# Fitting a nanobody to a helical face of a HEAT repeat protein

How can a binder cover greasy side chains without stranding the polar groups beside them? This site on a bacterial HEAT repeat domain-containing protein poses that problem: its helices mix methionine, isoleucine and valine with amides and charged residues.

Target sequence: MVFNLLKNESASQRIQAVNYSEELSSPDSEIIEALINTLNSDKSTNVRLAAVYSLARFKTNNKVKNAFIETLNKQDDPMIQIVIINILVEMEEVKAVDELQDLLRNKDLNEQVKKQAEMGVEVLS

Starting nanobody: QVQLVESGGGLVQPGRSLRLSCAASGYPFSLNGMAWYRQAPGKQRELVASILVLGTTKYADSVKGRFTISRDNGKNTVYLQMNSLKPEDTAVYYCNVLYLEYWGQGTQVTVSS

Modelled complex:
């Protein structure tokens, strides 16, 4: 079961659970919530990245879009930040602009993340 | 350090095909969109095709139906398949990390009798 594997001590097993969730044609809201929790709280960057790609399949789901916006300033890994910015731009999610501007106020922001966020603000405004 | 290396250009007759490749390194390839631009002599550089992180593609009207952009994240490579080439397609073709100022050196495509 996907929920049990998402709690596995092994990061590689948790990634496998995320990948199995992609085989579901119409995952219910519990699966989406579990993936959002994985994105927000998993200790492994690779597990969080897998969750990003799995959730991104739901391009028009408002819960997923809001989760990407809300997690952006909570993530500290540049790879996660960069991919979420690029996904929000591809989704044309104009509500992300305020959050991207908040991110740009961080003077210690990774230089590549800064470039991505500046691009995101320009494209989405 | 970001590096983009284009290849596959050449001289071809009208109606023939070419496949351009762009090998990327020095950045997380799979996290970014990629684009092909071209610049003909005396003209401004123009977008030809783009492919976004989730696979969405866009094409200039002048190449729709003839060109196909694709990517292979396992090889860090983006491709441009160019079919039914016309003299108007003659240009230097550049690969670009979409929305950023990372460019390759370009590869010349010449379509001529």
């Amino acid at each position: 079961m996907v929920f049990n594997l998402l709690k596995n001590e092994s990061a590689s097993q948790r990634i496998q659970a995320v990948n199995y969730s992609e085989e579901l044609s119409s995952p219910d809201s519990e699966i989406i919530e579990a993936l959002i929790n994985t994105l927000n709280s998993d200790k492994s960057t690779n597990v969080r990245l897998a969750a990003v790609y799995s959730l991104a399949r739901f391009k028009t789901n408002n819960k997923v879009k809001n989760a990407f916006i809300e997690t952006l300033n909570k993530q500290d890994d540049p790879m996660i930040q960069i991919v979420i910015i690029n996904i929000l731009v591809e989704m044309e999610e104009v509500k992300a602009v305020d959050e991207l501007q908040d991110l740009l106020r961080n003077k210690d922001l990774n230089e590549q993340v800064k470039k991505q966020a500046e691009m995101g603000v320009e494209v989405l405004s | 350090q970001v590096q983009l290396v284009e290849s596959g250009g050449g001289l071809v007759q009208p109606g023939r095909s070419l496949r351009l490749s762009c090998a990327a390194s020095g950045y997380p390839f799979s996290l970014n969109g990629m684009a092909w631009y071209r610049q003909a002599p005396g003209k401004q550089r123009e977008l030809v095709a783009s492919i976004l992180v989730l696979g969405t593609t866009k094409y200039a009207d002048s190449v729709k139906g003839r060109f196909t952009i694709s990517r292979d994240n396992g090889k860090n490579t983006v491709y441009l398949q160019m079919n039914s080439l016309k003299p108007e397609d003659t240009a230097v073709y550049y690969c670009n990390v979409l929305y950023l100022e990372y460019w390759g050196q370009g590869t010349q495509v010449t379509v001529s009798s």

All structures and binding effects here are computed predictions, not measurements. Numbering runs sequentially along each chain rather than by an antibody scheme. Each mutant is made from and compared with the current lead, initially the starting nanobody.

## Y99F

What does Y99F do to binding? It weakens predicted binding. In CDR3, the binder's Tyr99 rests against target Val89, Met119 and Val123. Phenylalanine lacks only the hydroxyl, yet the mutant cannot be placed reliably. The original contacts do not explain why.

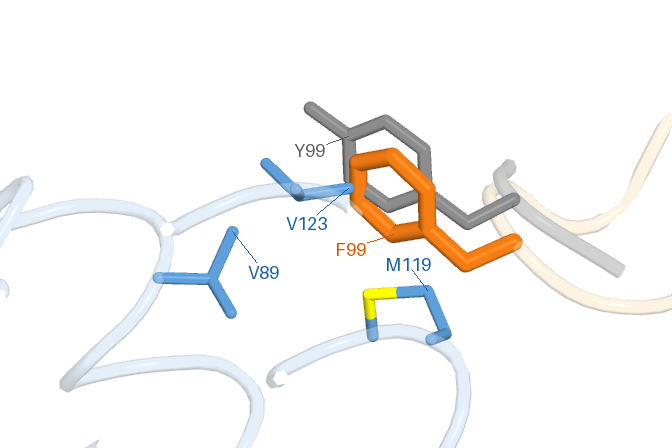
Y99F is overlaid on the earlier pose, with the old side chain gray, the new one orange, and target Val89, Met119 and Val123 blue. These views use one predicted model apiece and draw its polar contacts as dashes; only those that persist from model to model count as bonds in the text.

## L54Y/Y99M/L100E

Gain, loss or no change from L54Y/Y99M/L100E? A large predicted loss. Leu54 in CDR2 nestles among target Ala56, Lys59, Ile87 and Glu90, while Leu100 in CDR3 only grazes the target. The mutant enlarges the first, charges the second and removes the ring of the binder's Tyr99. No dependable pose emerges, and the blame cannot be apportioned.

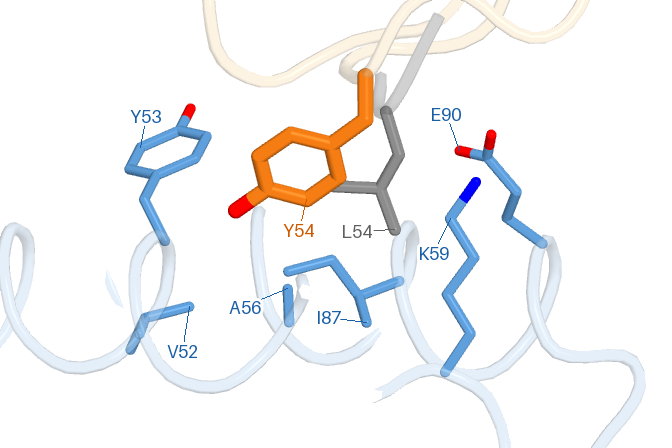
L54Y is overlaid on the earlier pose near target Ala56, Lys59, Ile87 and Glu90.

## L31F/V53I/T56R

Would L31F/V53I/T56R bind less well than the current lead? Yes, it is predicted to. Leu31 in CDR1 lies against target Tyr53, Met79 and Val83. In CDR2, Val53 touches target Tyr53 and Asn86, and Thr56 hydrogen-bonds to target Glu90. All three replacements are larger, so crowding is plausible, but their placement is uncertain.

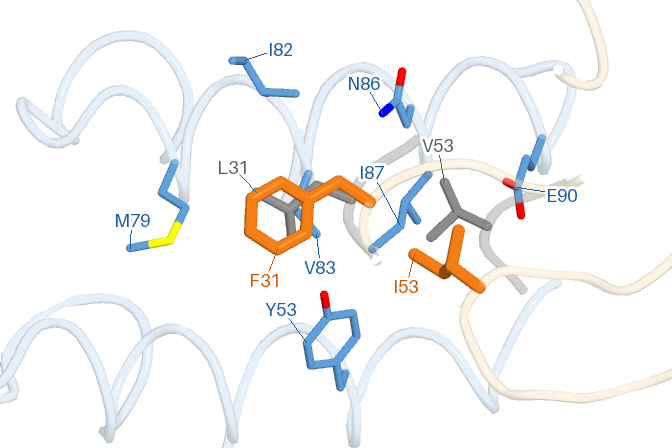
L31F and V53I appear with target Tyr53, Met79, Val83 and Asn86.

## L31E

A quick check on L31E: gain, loss or wash? A large computed loss, with no trustworthy pose. Glutamate would bring a carboxylate to target Met79 and Val83, nonpolar residues that probably cannot repay the cost of stripping away its water.

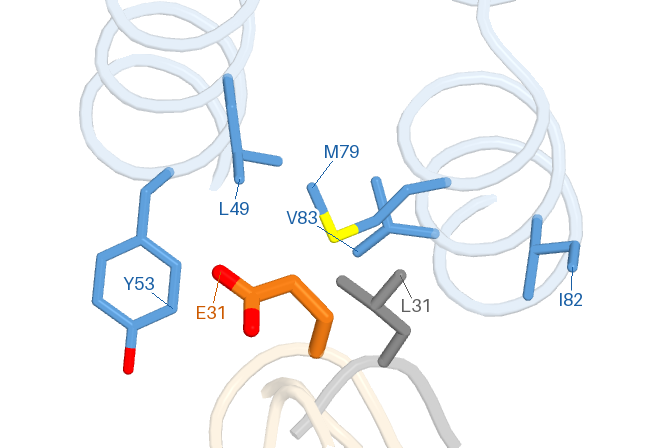
L31E is shown with target Tyr53, Met79, Ile82 and Val83.

## G55A

Does G55A strengthen binding? No, predicted binding stays about the same. Gly55 in CDR2 brushes target Glu90, whereas alanine makes no lasting contact. The binder's Thr56 also loses its packing and backbone hydrogen bond with that glutamate, apparently at little cost. Glycine stays.

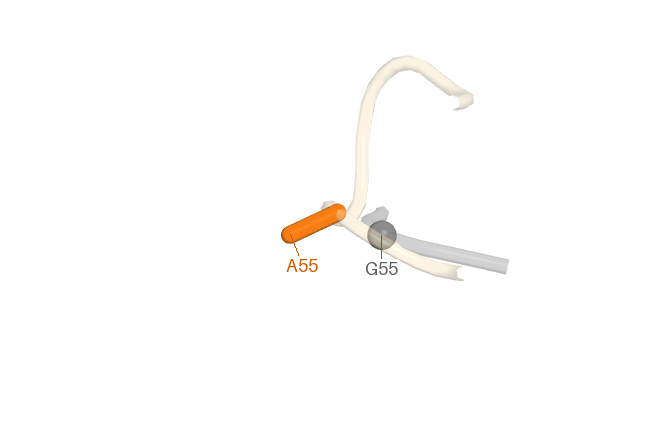
G55A is shown with no target residue close enough to draw.

## L31R/G55R/T56N

What does L31R/G55R/T56N do to binding? It greatly weakens modelled binding, leaving the pose unresolved. Arginine at binder position 31 would bring charge to a nonpolar patch, while the other substitutions alter the CDR2 turn beside target Glu90. Either could hurt.

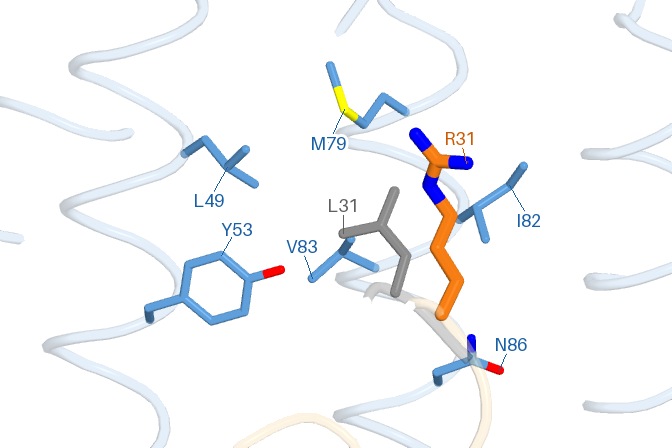
L31R appears with target Tyr53, Met79, Ile82 and Val83.

## L54E

Gain, loss or no change from L54E? A large predicted loss. The mutant has no reliable pose, but the leucine's surroundings suggest a reason: glutamate would give up hydrophobic contact with target Ala56 and Ile87 and put a negative charge beside target Glu90.

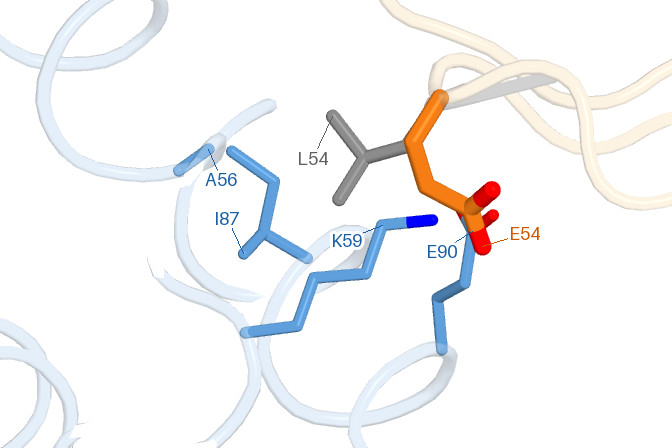
L54E is overlaid on the earlier pose beside target Ala56, Lys59, Ile87 and Glu90.

## L54F

Would L54F bind less well than the current lead? Yes, weaker binding is expected, and the pose becomes uncertain. Phenylalanine keeps binder position 54 hydrophobic, so shape probably matters too. A broad, flat ring may fit poorly where branched leucine sits.

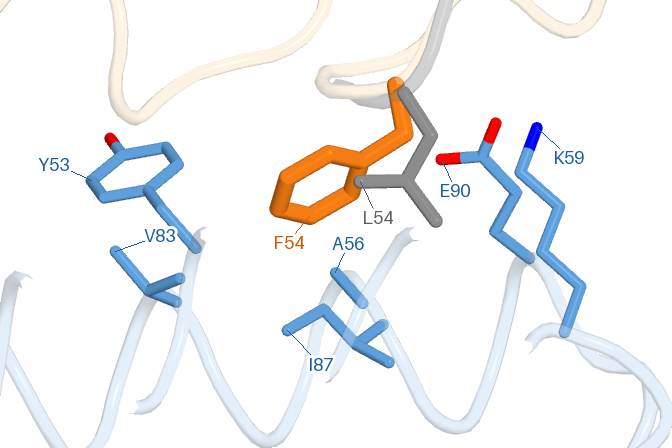
L54F is shown among target Ala56, Lys59, Ile87 and Glu90.

## L54Y

Is L54Y alone a gain, a loss or a wash? A predicted loss, again without a settled pose. Tyrosine's hydroxyl could in principle pair with target Lys59 or Glu90, but it does not appear to rescue a ring here.

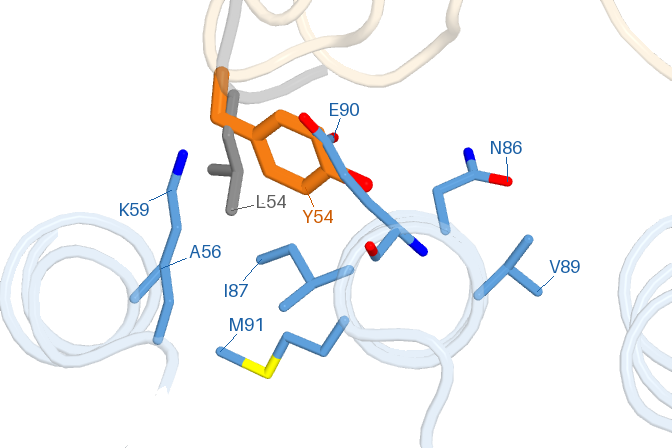
L54Y is overlaid on the earlier pose with target Lys59, Ile87, Glu90 and Met91.

## Y102S

Does Y102S strengthen binding? Yes, predicted binding improves, and this mutant becomes the current lead. Tyr102 in CDR3 only skims target Gln112 and Lys115, and serine makes no steady contact. Elsewhere, the backbone of binder Gly55 gains a hydrogen bond to target Glu90, while binder Val53 and Tyr99 lose packing against target Asn86 and Val123, respectively. The benefit may come indirectly, from a shift in seating.

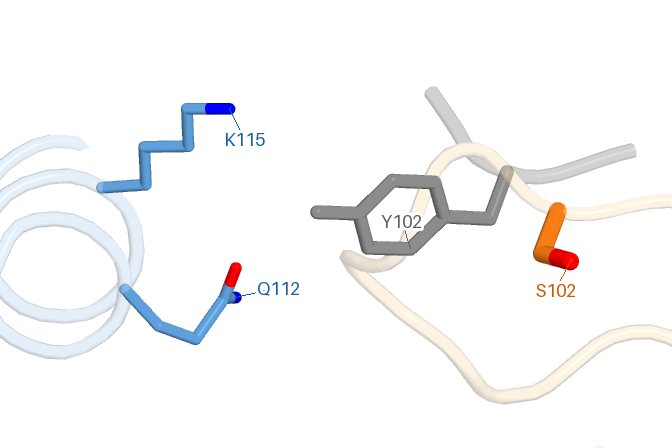
Y102S appears with target Gln112 and Lys115.

## L31I/L100I

What does L31I/L100I do to binding? It strengthens computed binding, and both substitutions are kept. The binder's Ile31 retains contact with target Met79 and Val83 and the backbone hydrogen bond to Asn86, and now also reaches target Ile82. Its Ile100 touches target Gln112 more lightly than leucine does. A better fit at position 31 is plausible, though neither substitution is tested alone.

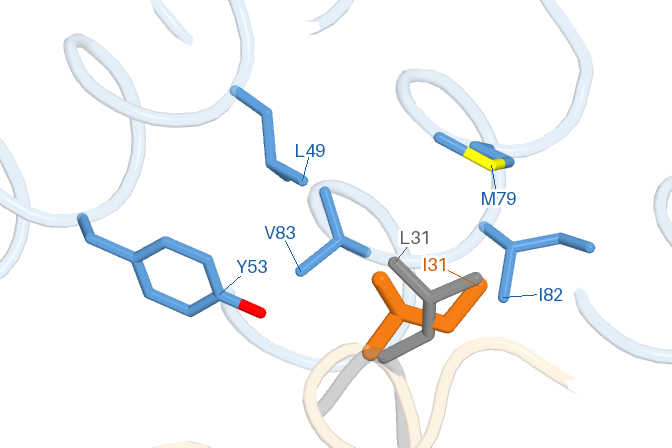
L31I is shown with target Met79, Ile82 and Val83.

## V53H/L54F

Gain, loss or no change from V53H/L54F? A large predicted loss, with no credible pose. In the current lead, Val53 and Leu54 both press against target Ile87 and bond through their backbones to target Glu90. Two rings may pry this loop away.

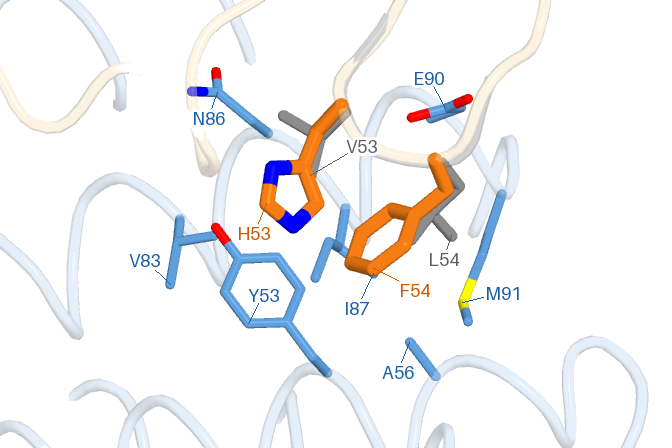
V53H and L54F are overlaid on the earlier pose near target Ala56, Ile87 and Glu90.

## Y99H

Would Y99H bind less well than the current lead? No, it is predicted to bind about as well. Histidine preserves the contact with target Met119 and adds a backbone hydrogen bond to target Gln112, without evident benefit. The binder keeps Tyr99.

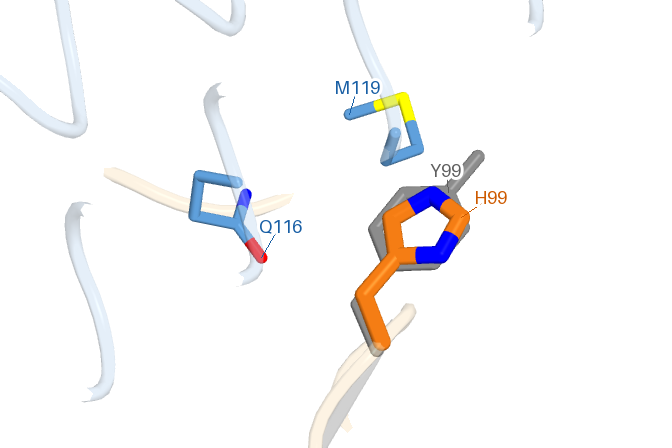
Y99H appears with target Gln116 and Met119.

## N32Y

A quick check on N32Y: gain, loss or wash? A modelled gain, which is carried forward. Asn32 in CDR1 scarcely reaches target Ile82, Asn86 and Gln116, whereas tyrosine settles against Ile82. Covering that nonpolar side chain probably outweighs the contact lost between binder Leu54 and target Met91.

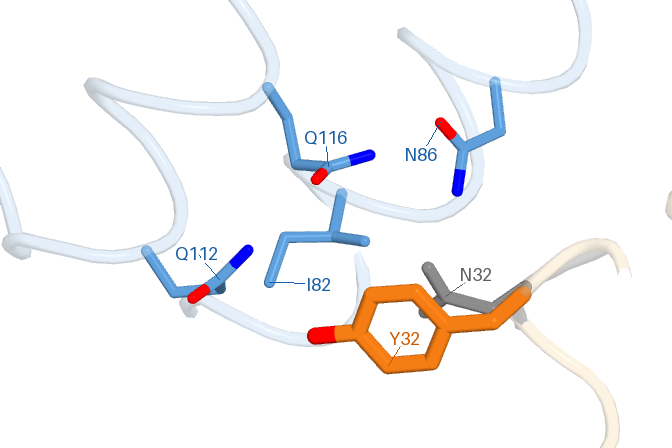
N32Y is shown with target Ile82, Asn86, Gln112 and Gln116.

## Y99A/I100Q/S102Y

Does Y99A/I100Q/S102Y strengthen binding? Yes, in the prediction it does, and all three substitutions enter the current lead. Where the binder's Ile100 only grazes target Gln112, glutamine lies against target Gln112 and Lys115 and hydrogen-bonds to Gln116 and the backbone of Gln112. An amide, able both to donate and to accept, seems well suited to this polar patch.

The binder's Ala99 touches target Gln116 as well as Met119, its restored Tyr102 skims target Gln112, and its Val53 regains contact with target Asn86. No single substitution can be credited.

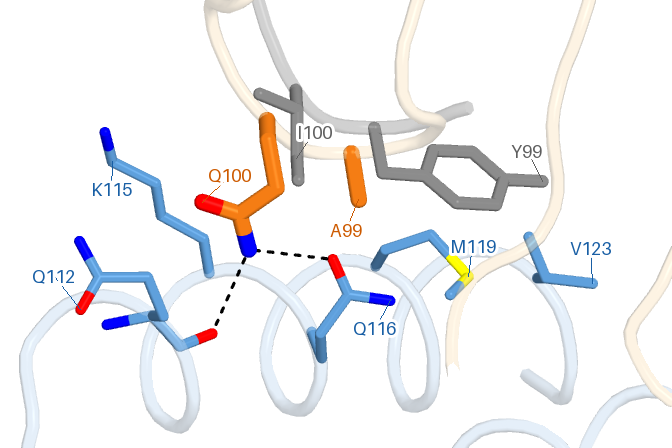
Y99A and I100Q appear with target Gln112, Lys115, Gln116 and Met119.

## I31L/Y32R/L52Y

What does I31L/Y32R/L52Y do to binding? It sharply weakens predicted binding. The binder's Ile31 and Tyr32 both cover target Ile82, and Leu52 in CDR2 leans on target Glu90. Charge near Ile82 or bulk near Glu90 could be responsible, but the pose is too uncertain to tell.

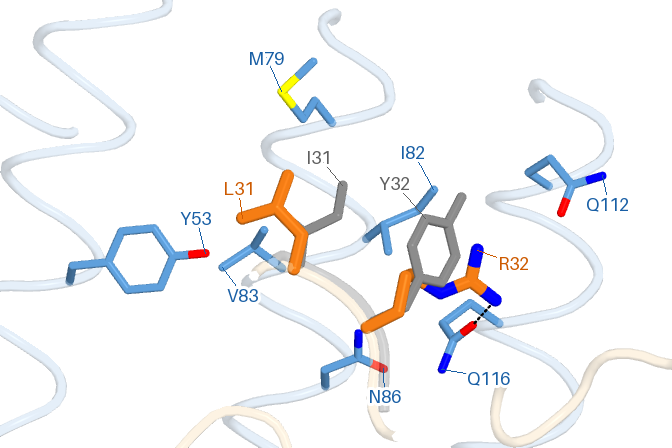
I31L and Y32R are shown with target Met79, Ile82, Val83 and Gln116.

## L52I/V53I/L54V

Gain, loss or no change from L52I/V53I/L54V? A large computed loss, with no dependable placement. All three CDR2 positions contact target Glu90 in the current lead, and all stay aliphatic. Altered length and branching may be enough to misalign the loop's backbone hydrogen bonds.

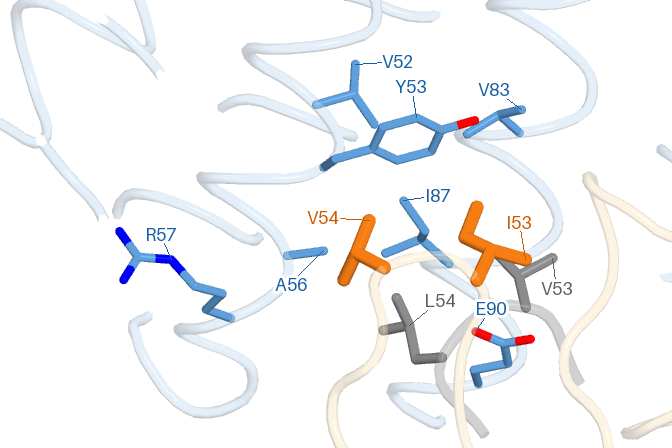
V53I and L54V appear with target Tyr53, Ala56, Ile87 and Glu90.

## V53D

Would V53D bind less well than the current lead? Yes, far less well by prediction. Aspartate keeps the backbone hydrogen bond to target Glu90 but loses valine's packing against target Asn86, and the binder's Pro28 parts from target Met79. Repulsion between the two carboxylates may contribute.

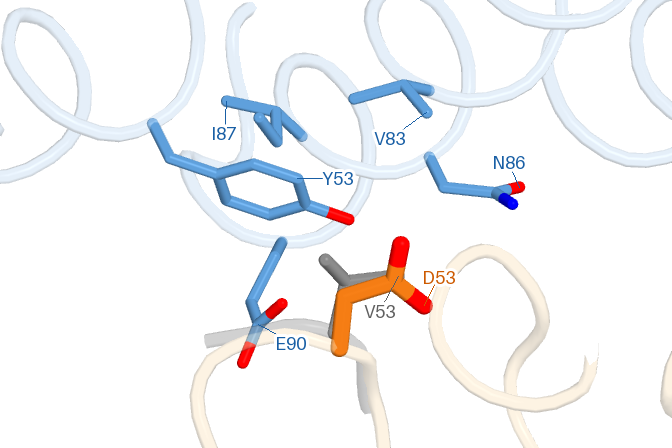
V53D is shown with target Asn86, Ile87 and Glu90.

## I31L/Q100L

Is I31L/Q100L a gain, a loss or a wash? A large predicted loss. Leucine at binder position 31 keeps only target Val83, giving up Met79, Ile82 and the backbone bond to Asn86. At position 100, leucine cannot make glutamine's side-chain hydrogen bonds and finds no steady contact, while binder Ala99 loses target Gln116. Both patches suffer, so the cost may be shared.

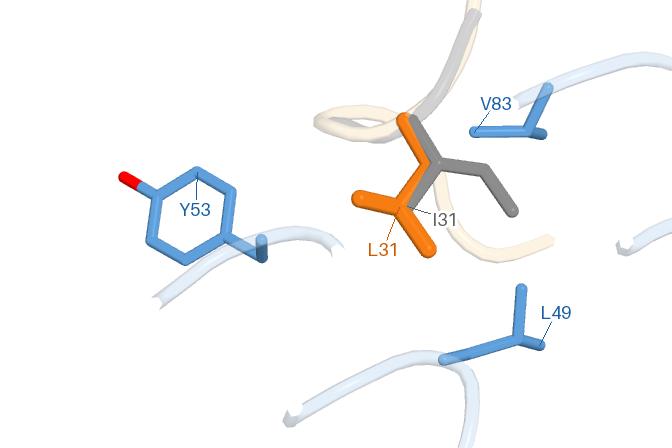
I31L is shown with the old binder overlaid on the new pose, near target Leu49, Tyr53 and Val83.

## What this target wants

The best design is the Y99A/I100Q/S102Y mutant. It differs from the starting nanobody by L31I/N32Y/Y99A/L100Q and is predicted to bind far better, with a confidently modelled interface.

Final sequence: QVQLVESGGGLVQPGRSLRLSCAASGYPFSIYGMAWYRQAPGKQRELVASILVLGTTKYADSVKGRFTISRDNGKNTVYLQMNSLKPEDTAVYYCNVLAQEYWGQGTQVTVSS

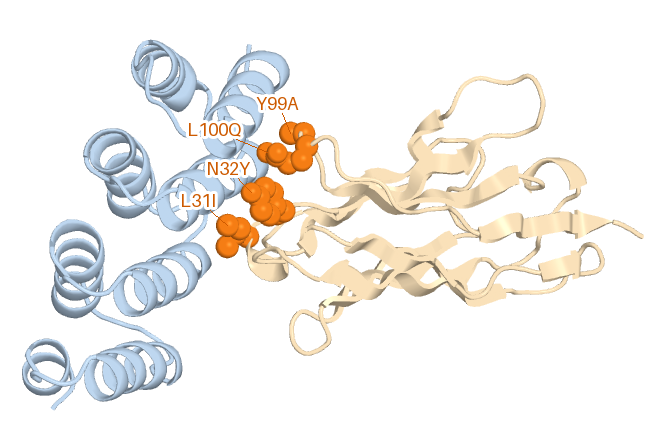
The final complex shows the target in pale blue and the binder in pale orange, with side chains that differ from the start as orange spheres.

In CDR1, the predictions favor uncharged cover for target Met79, Ile82 and Val83, supplied by the binder's Pro28, branched Ile31 and aromatic Tyr32. Hydrogen bonds from binder Ser30 to target Tyr53, and from the Ile31 backbone to target Asn86, border that patch.

In CDR2, they favor leaving the loop around target Glu90 intact. The backbone of binder residues 53 to 56 and the Thr56 hydroxyl bond to that glutamate, while binder Leu52, Val53 and Leu54 provide aliphatic packing. In CDR3, the favored combination has a small Ala99 against target Met119 and the amide of Gln100 bonding to target Gln112 and Gln116. Binder position 102 makes little direct contact.

The predictions argue against acidic side chains at binder positions 31, 53 and 54, and against aromatic rings at 54. Mutants that bring arginine into CDR1 or CDR2, or that reshuffle CDR2 branching, also fare poorly, although that evidence comes only from combined substitutions.